The starting design was a 64-residue minibinder with three helices, directed at a lipocalin-like domain-containing protein from Sphingomonadales. All the structures and effects described here come from computation, and none was measured.

Target sequence: MSGEGGYDLTGEWSGIYSYPRLFPPNMFEASIRDSGGIITGVIRQPGEVFEPTGTHHHAVIEGSRVGSLVRWVKMYDDLSRATPHYEGTIQPDGNEIEGTWHIPNDWSGTFLMIRRGQEEAGETRKVSEEIGAR

Starting binder sequence: MNMTREQAKELLKAVAAEERDRLGADTDDDGIEVLAEETADKVMAGEITTPEDAVHFIRDSLLQ

Predicted starting complex, target first:
């Protein structure tokens, strides 16, 4: 009953998610465990645009991976925040995930994650440029 | 990065105008400015801390 093999998301990831409307995107770091397609992990991220510099938030994720498709829910430690549902696709090299997030009642956006430590031997572009993955 | 009150107001004014258009609400531009000021006050007071809460407050205000 394990999830499909071939990919293993276990590891450390850097990501960015974008809001609809005019809000700026936010970055996050994730530590993910992928046990045969059962996904768990923790998220760290800075505060939102309206919060003081130095604010940080934490969340946990729980979900699944089937082949190249992943889904998880993100549950902030601050229970007053909404619970986004993430759906994404693992890129063929296994080191990038891109997709969408949504909160029930039609608030949605996009996200991109890149595995840390899989950078080219040179320099890493800022995660805030979602299409700079080459 | 934190925002000043003026930066928050300008962002929230743009958000409120966009939400008005999406909802087809009747609020005129003066009303949008007042709503943006009110929303910015709540942001500075720490009553609104997330983008989603700001949009919810704005939408509720536009719909009555």
């Amino acid at each position: 009953m394990s999830g499909e093999g071939g990919y293993d998301l276990t590891g450390e990831w850097s990501g960015i998610y974008s809001y609809p409307r005019l809000f700026p995107p936010n970055m996050f770091e994730a530590s993910i465990r992928d046990s045969g397609g059962i996904i768990t992990g923790v998220i760290r991220q800075p505060g939102e645009v309206f919060e003081p510099t130095g604010t940080h938030h934490h969340a946990v994720i729980e979900g699944s991976r089937v082949g190249s498709l992943v889904r998880w829910v993100k549950m902030y430690d601050d229970l007053s925040r909404a619970t986004p549902h993430y759906e994404g696709t693992i890129q063929p090299d296994g080191n990038e995930i891109e997709g969408t997030w949504h909160i029930p009642n039609d608030w949605s956006g996009t996200f991109l994650m890149i595995r840390r430590g899989q950078e080219e031997a040179g320099e890493t572009r800022k995660v805030s440029e979602e299409i700079g993955a080459r | 990065m934190n925002m000043t009150r003026e930066q928050a107001k300008e962002l929230l004014k743009a958000v409120a105008a966009e939400e008005r258009d999406r909802l087809g609400a009747d609020t005129d531009d003066d009303g949008i400015e007042v709503l943006a000021e009110e929303t910015a006050d709540k942001v500075m007071a720490g009553e609104i801390t997330t983008p989603e809460d700001a949009v919810h407050f704005i939408r509720d205000s536009l719909l009555q």

The binder sat against a surface made mostly of target loops. From helix 1, Leu11 lay against the target's Leu22, Phe23 and Phe50, Leu12 against Phe50, and Val15 against Phe23. Further along, the binder's Glu18, Glu19 and Arg22 gathered near target Arg21, with Glu19 forming a salt bridge. Helix 2 brought Val43 up to Phe50. From helix 3, Pro51 met the target's Tyr19, Phe23 and Glu48, Glu52 paired with Arg81, and Val55 rested on Phe23 and Trp107. The binder's N-terminal loop ran alongside target residues 49 to 53.

This design was the first reference. Each candidate was made from the reference of the moment, compared with it, and replaced it only if it came out ahead.

## Candidate 1: Leu11Lys/Ala54Asn

Leu11Lys/Ala54Asn was predicted to impair binding, and it was set aside. The binder's Leu11 had nestled among the target's Leu22, Phe23 and Phe50, while Ala54 in helix 3 only grazed Phe50. The candidate could not be placed reliably on the target, so its new contacts are unknown. Burying a charged lysine among hydrocarbon side chains would be costly, which makes it the likelier culprit, but the asparagine may have contributed.

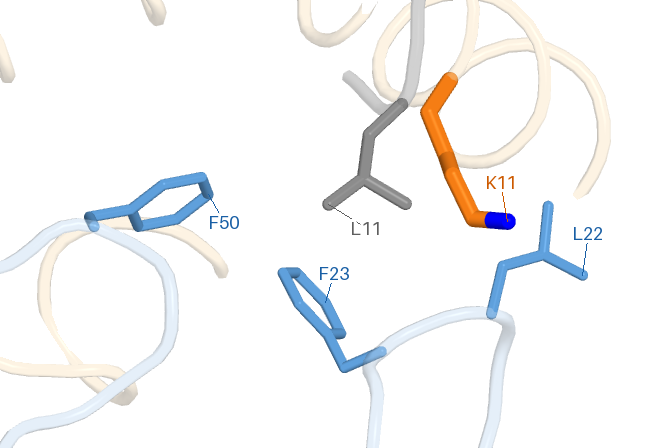
Leu11Lys laid onto the earlier design's pose near target Leu22, Phe23 and Phe50, with the old side chain in gray, the new one in orange and target residues in blue. Only one of the repeated predictions is pictured each time, with dashes for its possible hydrogen bonds; a bond that most other predictions lack is treated as absent in the text.

## Candidate 2: Val55Leu

With Val55Leu, predicted affinity decreased, and the reference stayed as it was. Valine had bridged the target's Phe23 and Trp107 from helix 3, whereas the leucine version found no dependable pose. Leucine is also hydrophobic but reaches further, so it may not have fitted the space available in this arrangement of the complex.

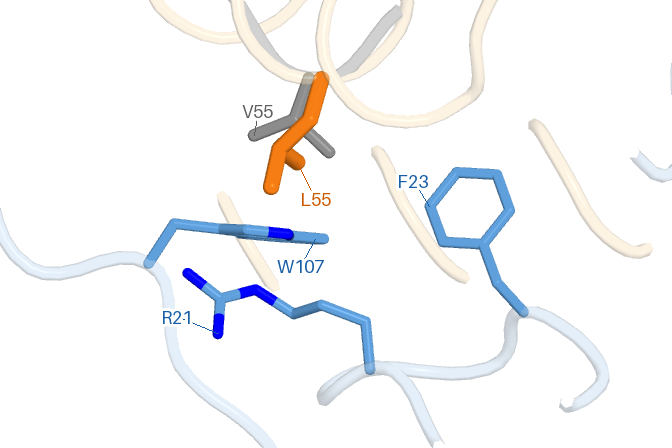
Val55Leu superimposed on the earlier design's pose, with target Arg21, Phe23 and Trp107.

## Candidate 3: Glu18Ala/Val55Ala

The modelled interface deteriorated with Glu18Ala/Val55Ala, and neither mutation was kept. The binder's Glu18 had lain against target Arg21, and Val55 against Phe23 and Trp107. The alanines removed a negative charge beside the arginine and some hydrophobic surface beside the aromatic rings. Either could have mattered, and the placement was too uncertain to tell them apart.

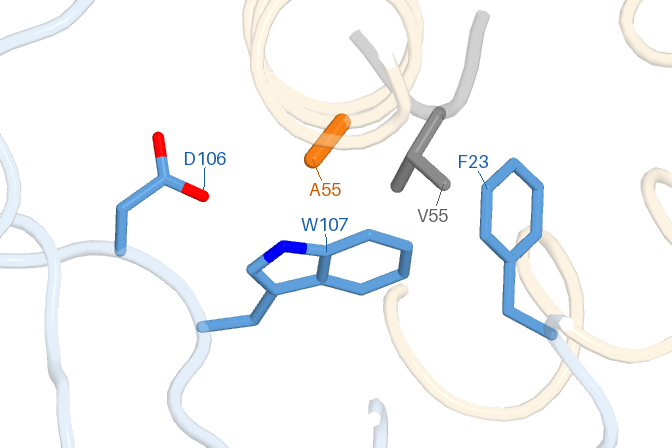
Val55Ala, shown with target Phe23, Asp106 and Trp107.

## Candidate 4: Asn2Lys

Asn2Lys brought a predicted gain and became the reference. In the binder's N-terminal loop, Asn2 had leaned on target Pro52 and hydrogen-bonded to Thr53. Lysine instead hydrogen-bonded to the backbone of Gly47, lay against Val49, and paired its own main chain with that of Glu51. The binder's Met1 also came into contact with Glu51. The long, flexible side chain apparently let the terminus settle more closely along this target loop, whose glutamates should make a positive charge welcome.

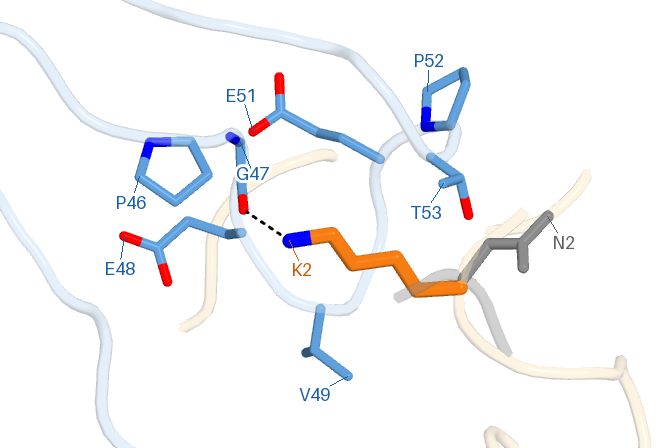
Asn2Lys beside the target loop from Pro46 to Thr53, including Gly47, Val49 and Glu51.

## Candidate 5: Met1Ser

Met1Ser was predicted to stabilize the complex, and it joined Lys2 in the new reference. Methionine had rested on the target's Glu51 and Pro52, whereas serine sat against Phe50. Next door, the binder's Lys2 gained a main-chain hydrogen bond with Val49. The benefit may therefore have been indirect, with a smaller first residue allowing the two backbones to pair more fully.

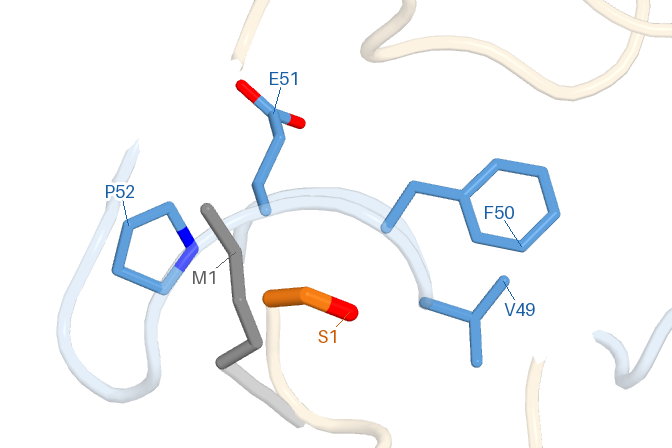
Met1Ser with target Val49, Phe50, Glu51 and Pro52.

## Candidate 6: Lys2Tyr

Predicted affinity fell sharply with Lys2Tyr, which was discarded. By now the binder's Lys2 hydrogen-bonded to the Gly47 backbone, paired main chains with Val49 and Glu51, and lay along Glu48, Val49 and Thr53. With tyrosine, no trustworthy arrangement of the complex emerged. A stiff, uncharged ring probably could not follow the path that lysine took along the target loop.

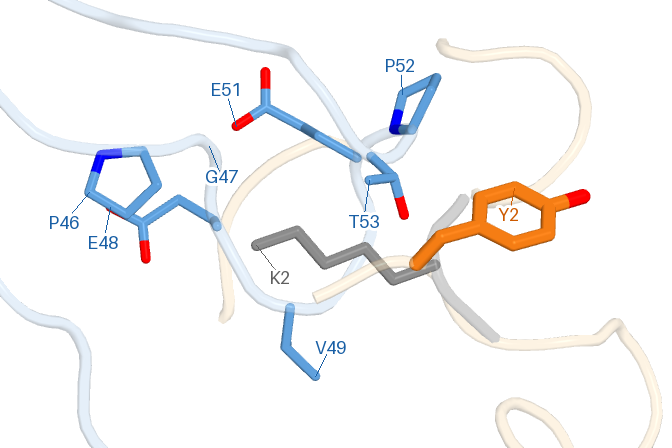
Lys2Tyr alongside target residues Pro46 to Thr53.

## Candidate 7: Lys2Glu/Pro51Leu

Lys2Glu/Pro51Leu produced a large predicted loss and left the reference unchanged. Glutamate reversed the charge at binder position 2, close to the target's Glu48 and Glu51. Leucine replaced a compact proline at the start of helix 3, which had been tucked among the target's Tyr19, Phe23, Glu48 and Trp107. Charge repulsion and crowding are both plausible, but without a reliable pose neither can be singled out.

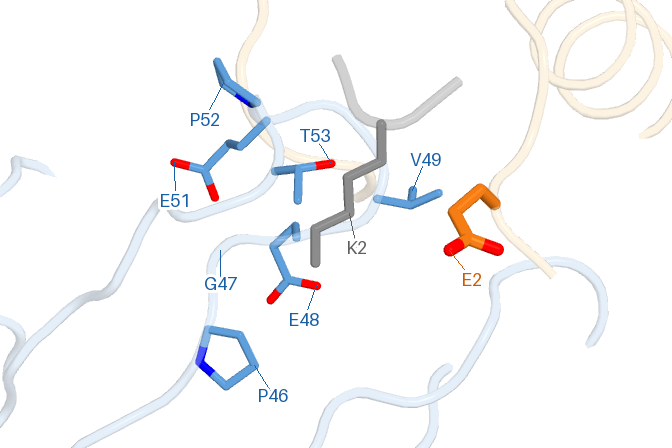
Lys2Glu laid onto the earlier design's pose, with target residues Pro46 to Thr53.

## Candidate 8: Leu12Ala/Glu52Val

Leu12Ala/Glu52Val was predicted to impair binding severely and was not carried forward. The binder's Leu12 had covered part of target Phe50, and Glu52 had made the salt bridge to Arg81. The candidate thus gave up a hydrophobic contact in helix 1 and a charge pair in helix 3 at once, and it no longer docked convincingly. This comparison alone could not divide the cost between them.

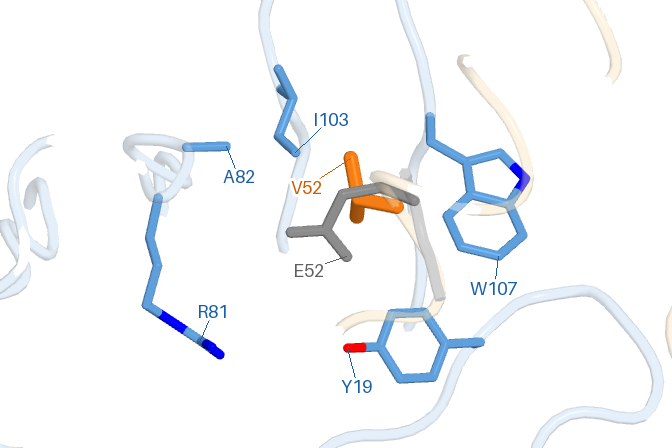
Glu52Val with target Tyr19, Arg81, Ala82, Ile103 and Trp107.

## Candidate 9: Pro51Thr/Glu52Lys

Pro51Thr/Glu52Lys was predicted to destabilize the complex, so the reference stood. Threonine kept the proline's contacts with the target's Tyr19 and Phe23 and hydrogen-bonded to Glu48, but it no longer touched Trp107. Lysine exchanged the salt bridge to Arg81 for one to Asp106. These new polar contacts looked reasonable and do not readily explain the result. The lost tryptophan contact, or a positive charge near Arg81, may have outweighed them.

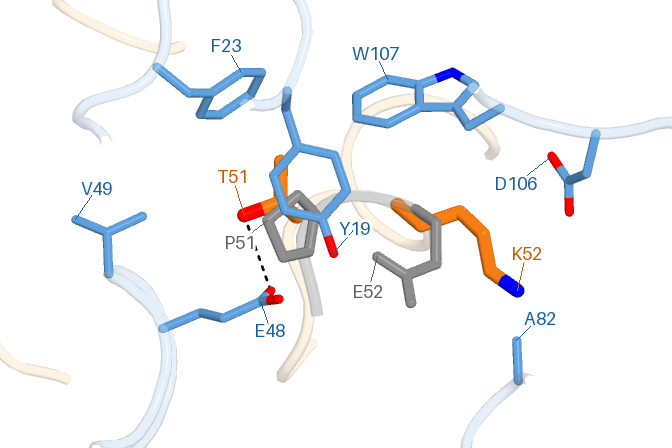
Pro51Thr/Glu52Lys with target residues including Tyr19, Phe23, Glu48, Asp106 and Trp107.

## Candidate 10: Ala8Leu

Ala8Leu lowered predicted affinity and was dropped. Alanine in helix 1 had only brushed target Phe50, and leucine made full contact with the ring. At the same time, the binder's Met3 and Leu12 both lost their hold on it. The larger side chain seems to have displaced its neighbours in a space that was already well filled.

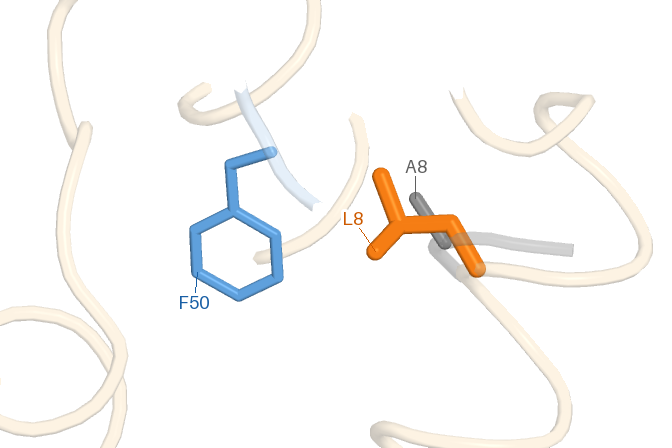
Ala8Leu next to target Phe50.

## Candidate 11: Glu52Val

On its own, Glu52Val gave a predicted loss and was not retained. The salt bridge to target Arg81 disappeared, and valine leaned on Trp107 instead. That hydrophobic contact apparently did not repay the loss of a polar partner in a spot flanked by charged target residues. The setback was smaller than in candidate 8, which suggests that Leu12Ala had added to the damage there.

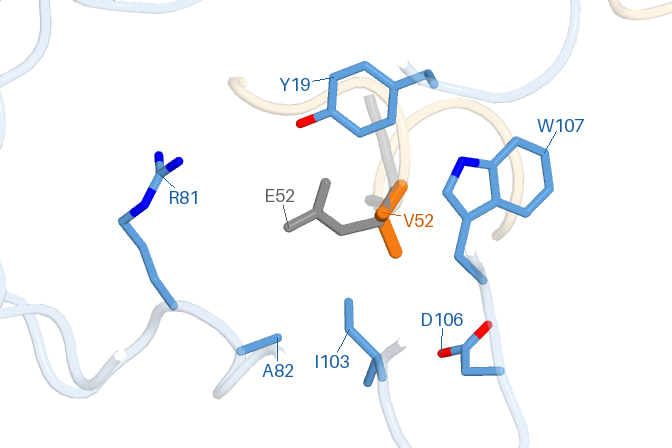
Glu52Val among target Tyr19, Arg81, Ala82, Ile103, Asp106 and Trp107.

## Candidate 12: Leu11Phe/Glu18Tyr

The modelled interface deteriorated markedly with Leu11Phe/Glu18Tyr, and the reference was kept. The binder's Leu11 had fitted among the target's Leu22, Phe23 and Phe50, and Glu18 by this stage formed a salt bridge with Arg21. With both aromatic residues in helix 1, the binder's position became uncertain. Phenylalanine may have been too bulky for its hollow, and tyrosine could not preserve the charge pair, but their separate effects are unknown.

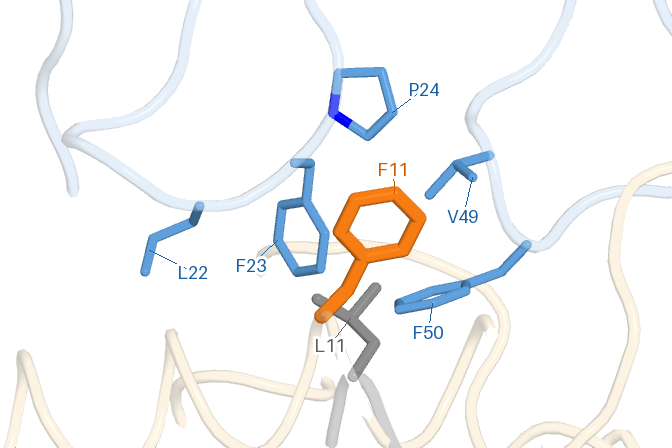
Leu11Phe with target Leu22, Phe23, Pro24, Val49 and Phe50.

## Candidate 13: Glu52Ser/Val55Leu

Glu52Ser/Val55Leu was predicted to improve binding greatly, and it became the reference. Serine gave up the salt bridge to target Arg81 and hydrogen-bonded to Asp106. Leucine left Phe23 and lay against Asp106 and Trp107. Elsewhere in the binder, Val15 reached Trp107, the Pro51 backbone hydrogen-bonded to that tryptophan, and Arg59 hydrogen-bonded to the backbone of Asn105. In exchange, Met3 lost contact with Phe50, Val15 with Leu22, and Pro51 with Glu48.

The contacts as a whole had shifted toward target residues 105 to 107. Val55Leu alone had brought a predicted loss in candidate 2, so a small, neutral residue at 52 may have let helix 3 approach Asp106 in a way that suited leucine. That remains an inference, since serine was never tried alone and the N-terminus had also changed since candidate 2.

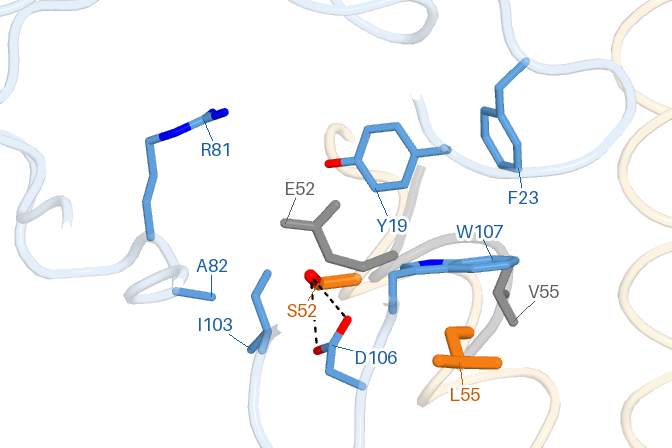
Glu52Ser/Val55Leu with target residues including Phe23, Arg81, Asp106 and Trp107.

## Candidate 14: Thr49Asp

Predicted affinity decreased with Thr49Asp, which was not adopted. In the loop before helix 3, threonine and aspartate alike made only glancing contact with the target's Phe50 and Glu51. The binder's Met3 even regained Phe50, and Glu18 lay against Arg21. The contacts do not account for the outcome, although an added negative charge near target Glu51 could be unfavorable.

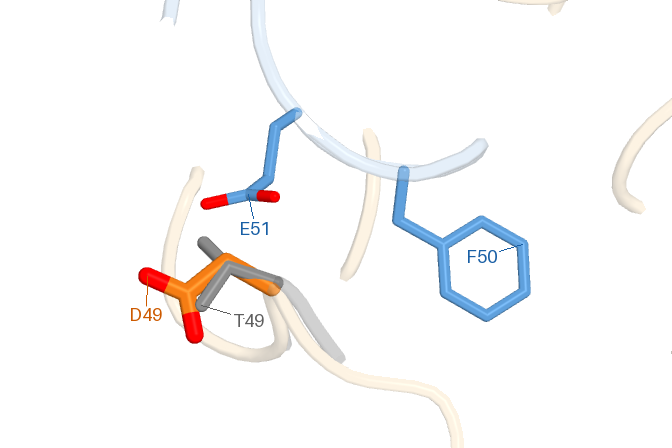
Thr49Asp near target Phe50 and Glu51.

## Candidate 15: Val43Ser

Val43Ser was predicted to destabilize the complex substantially, and valine stayed. From helix 2, it had formed part of the hydrophobic wall around target Phe50. The serine version had no well-defined position on the target. A small hydroxyl-bearing side chain would leave the ring less well covered, and it might also loosen the packing between the binder's own helices.

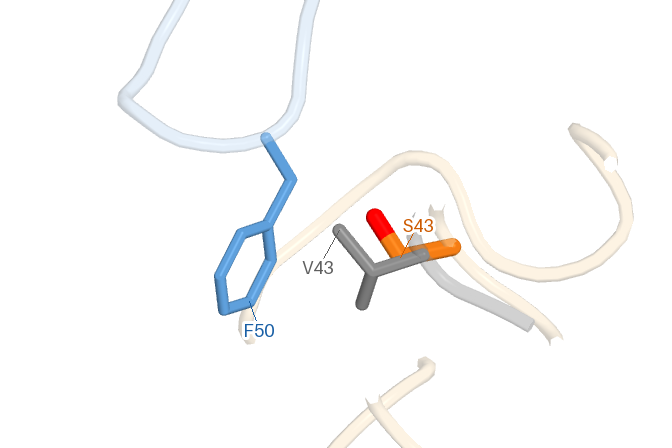
Val43Ser superimposed on the earlier design's pose, beside target Phe50.

## Candidate 16: Met3Lys

A large predicted loss followed Met3Lys, and the reference again stood. The binder's Met3 had rested on target Val49, and with lysine the complex could not be modelled with confidence. The two side chains are similar in length, so the charge was probably the difficulty. Unlike position 2, this position seems to face a hydrophobic patch.

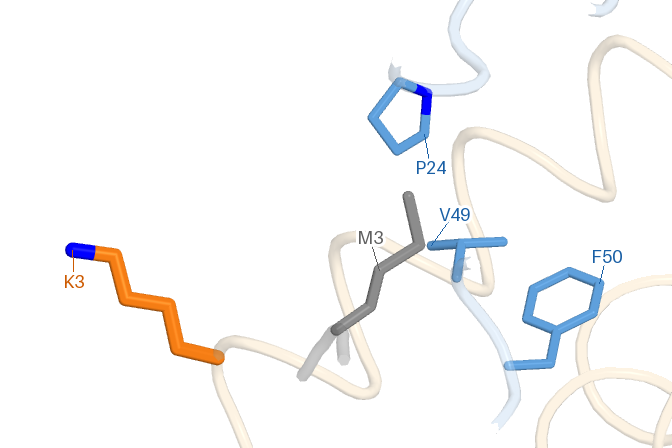
Met3Lys laid onto the earlier design's pose, with target Pro24, Val49 and Phe50.

## The final design and what the target favors

The best design was candidate 13, carrying Met1Ser/Asn2Lys/Glu52Ser/Val55Leu. Its modelled interface was confident, and its predicted binding was far better than that of the starting design.

Final binder sequence: SKMTREQAKELLKAVAAEERDRLGADTDDDGIEVLAEETADKVMAGEITTPSDALHFIRDSLLQ

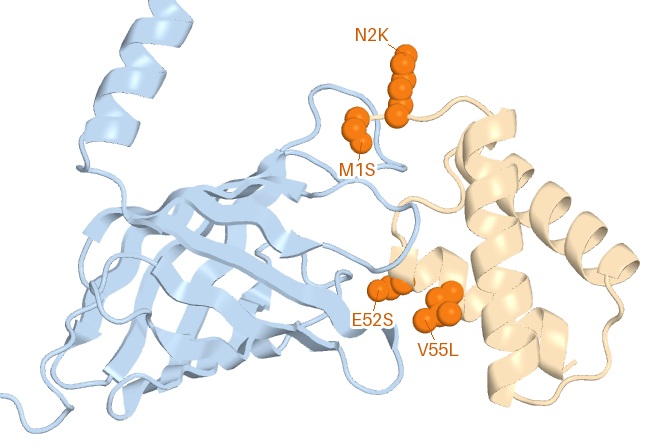
The whole final complex, with the target in pale blue, the binder in pale orange and the side chains that differ from the start as orange spheres.

The predictions favor a closely fitted hydrophobic surface around the target's Phe23, Phe50 and Trp107. Medium-sized aliphatic side chains at binder positions 11, 12, 15 and 43 supplied much of it, with a compact proline at 51 touching all of those rings and Tyr19. Methionine at 3 covered Val49, and a small residue at 8 left room for its neighbours.

Around that core, they favor Glu18 opposite target Arg21 and a helix 3 that engages Asn105 to Trp107. There, Ser52 and Leu55 succeeded as a pair, with Ser52 and His56 hydrogen-bonding to Asp106 and Arg59 to the Asn105 backbone. The salt bridge to Arg81 was dispensable in that setting. Serine at 1 and lysine at 2 each gave a predicted gain, although neither was among the main contacts of the final model.

The predictions argue against charge at binder position 3, a small polar residue at 43, added bulk at 8, tyrosine at 2, aspartate at 49 and valine at 52. Replacing Leu11, Leu12, Glu18 or Pro51 also looks risky, though each was only ever changed together with another residue.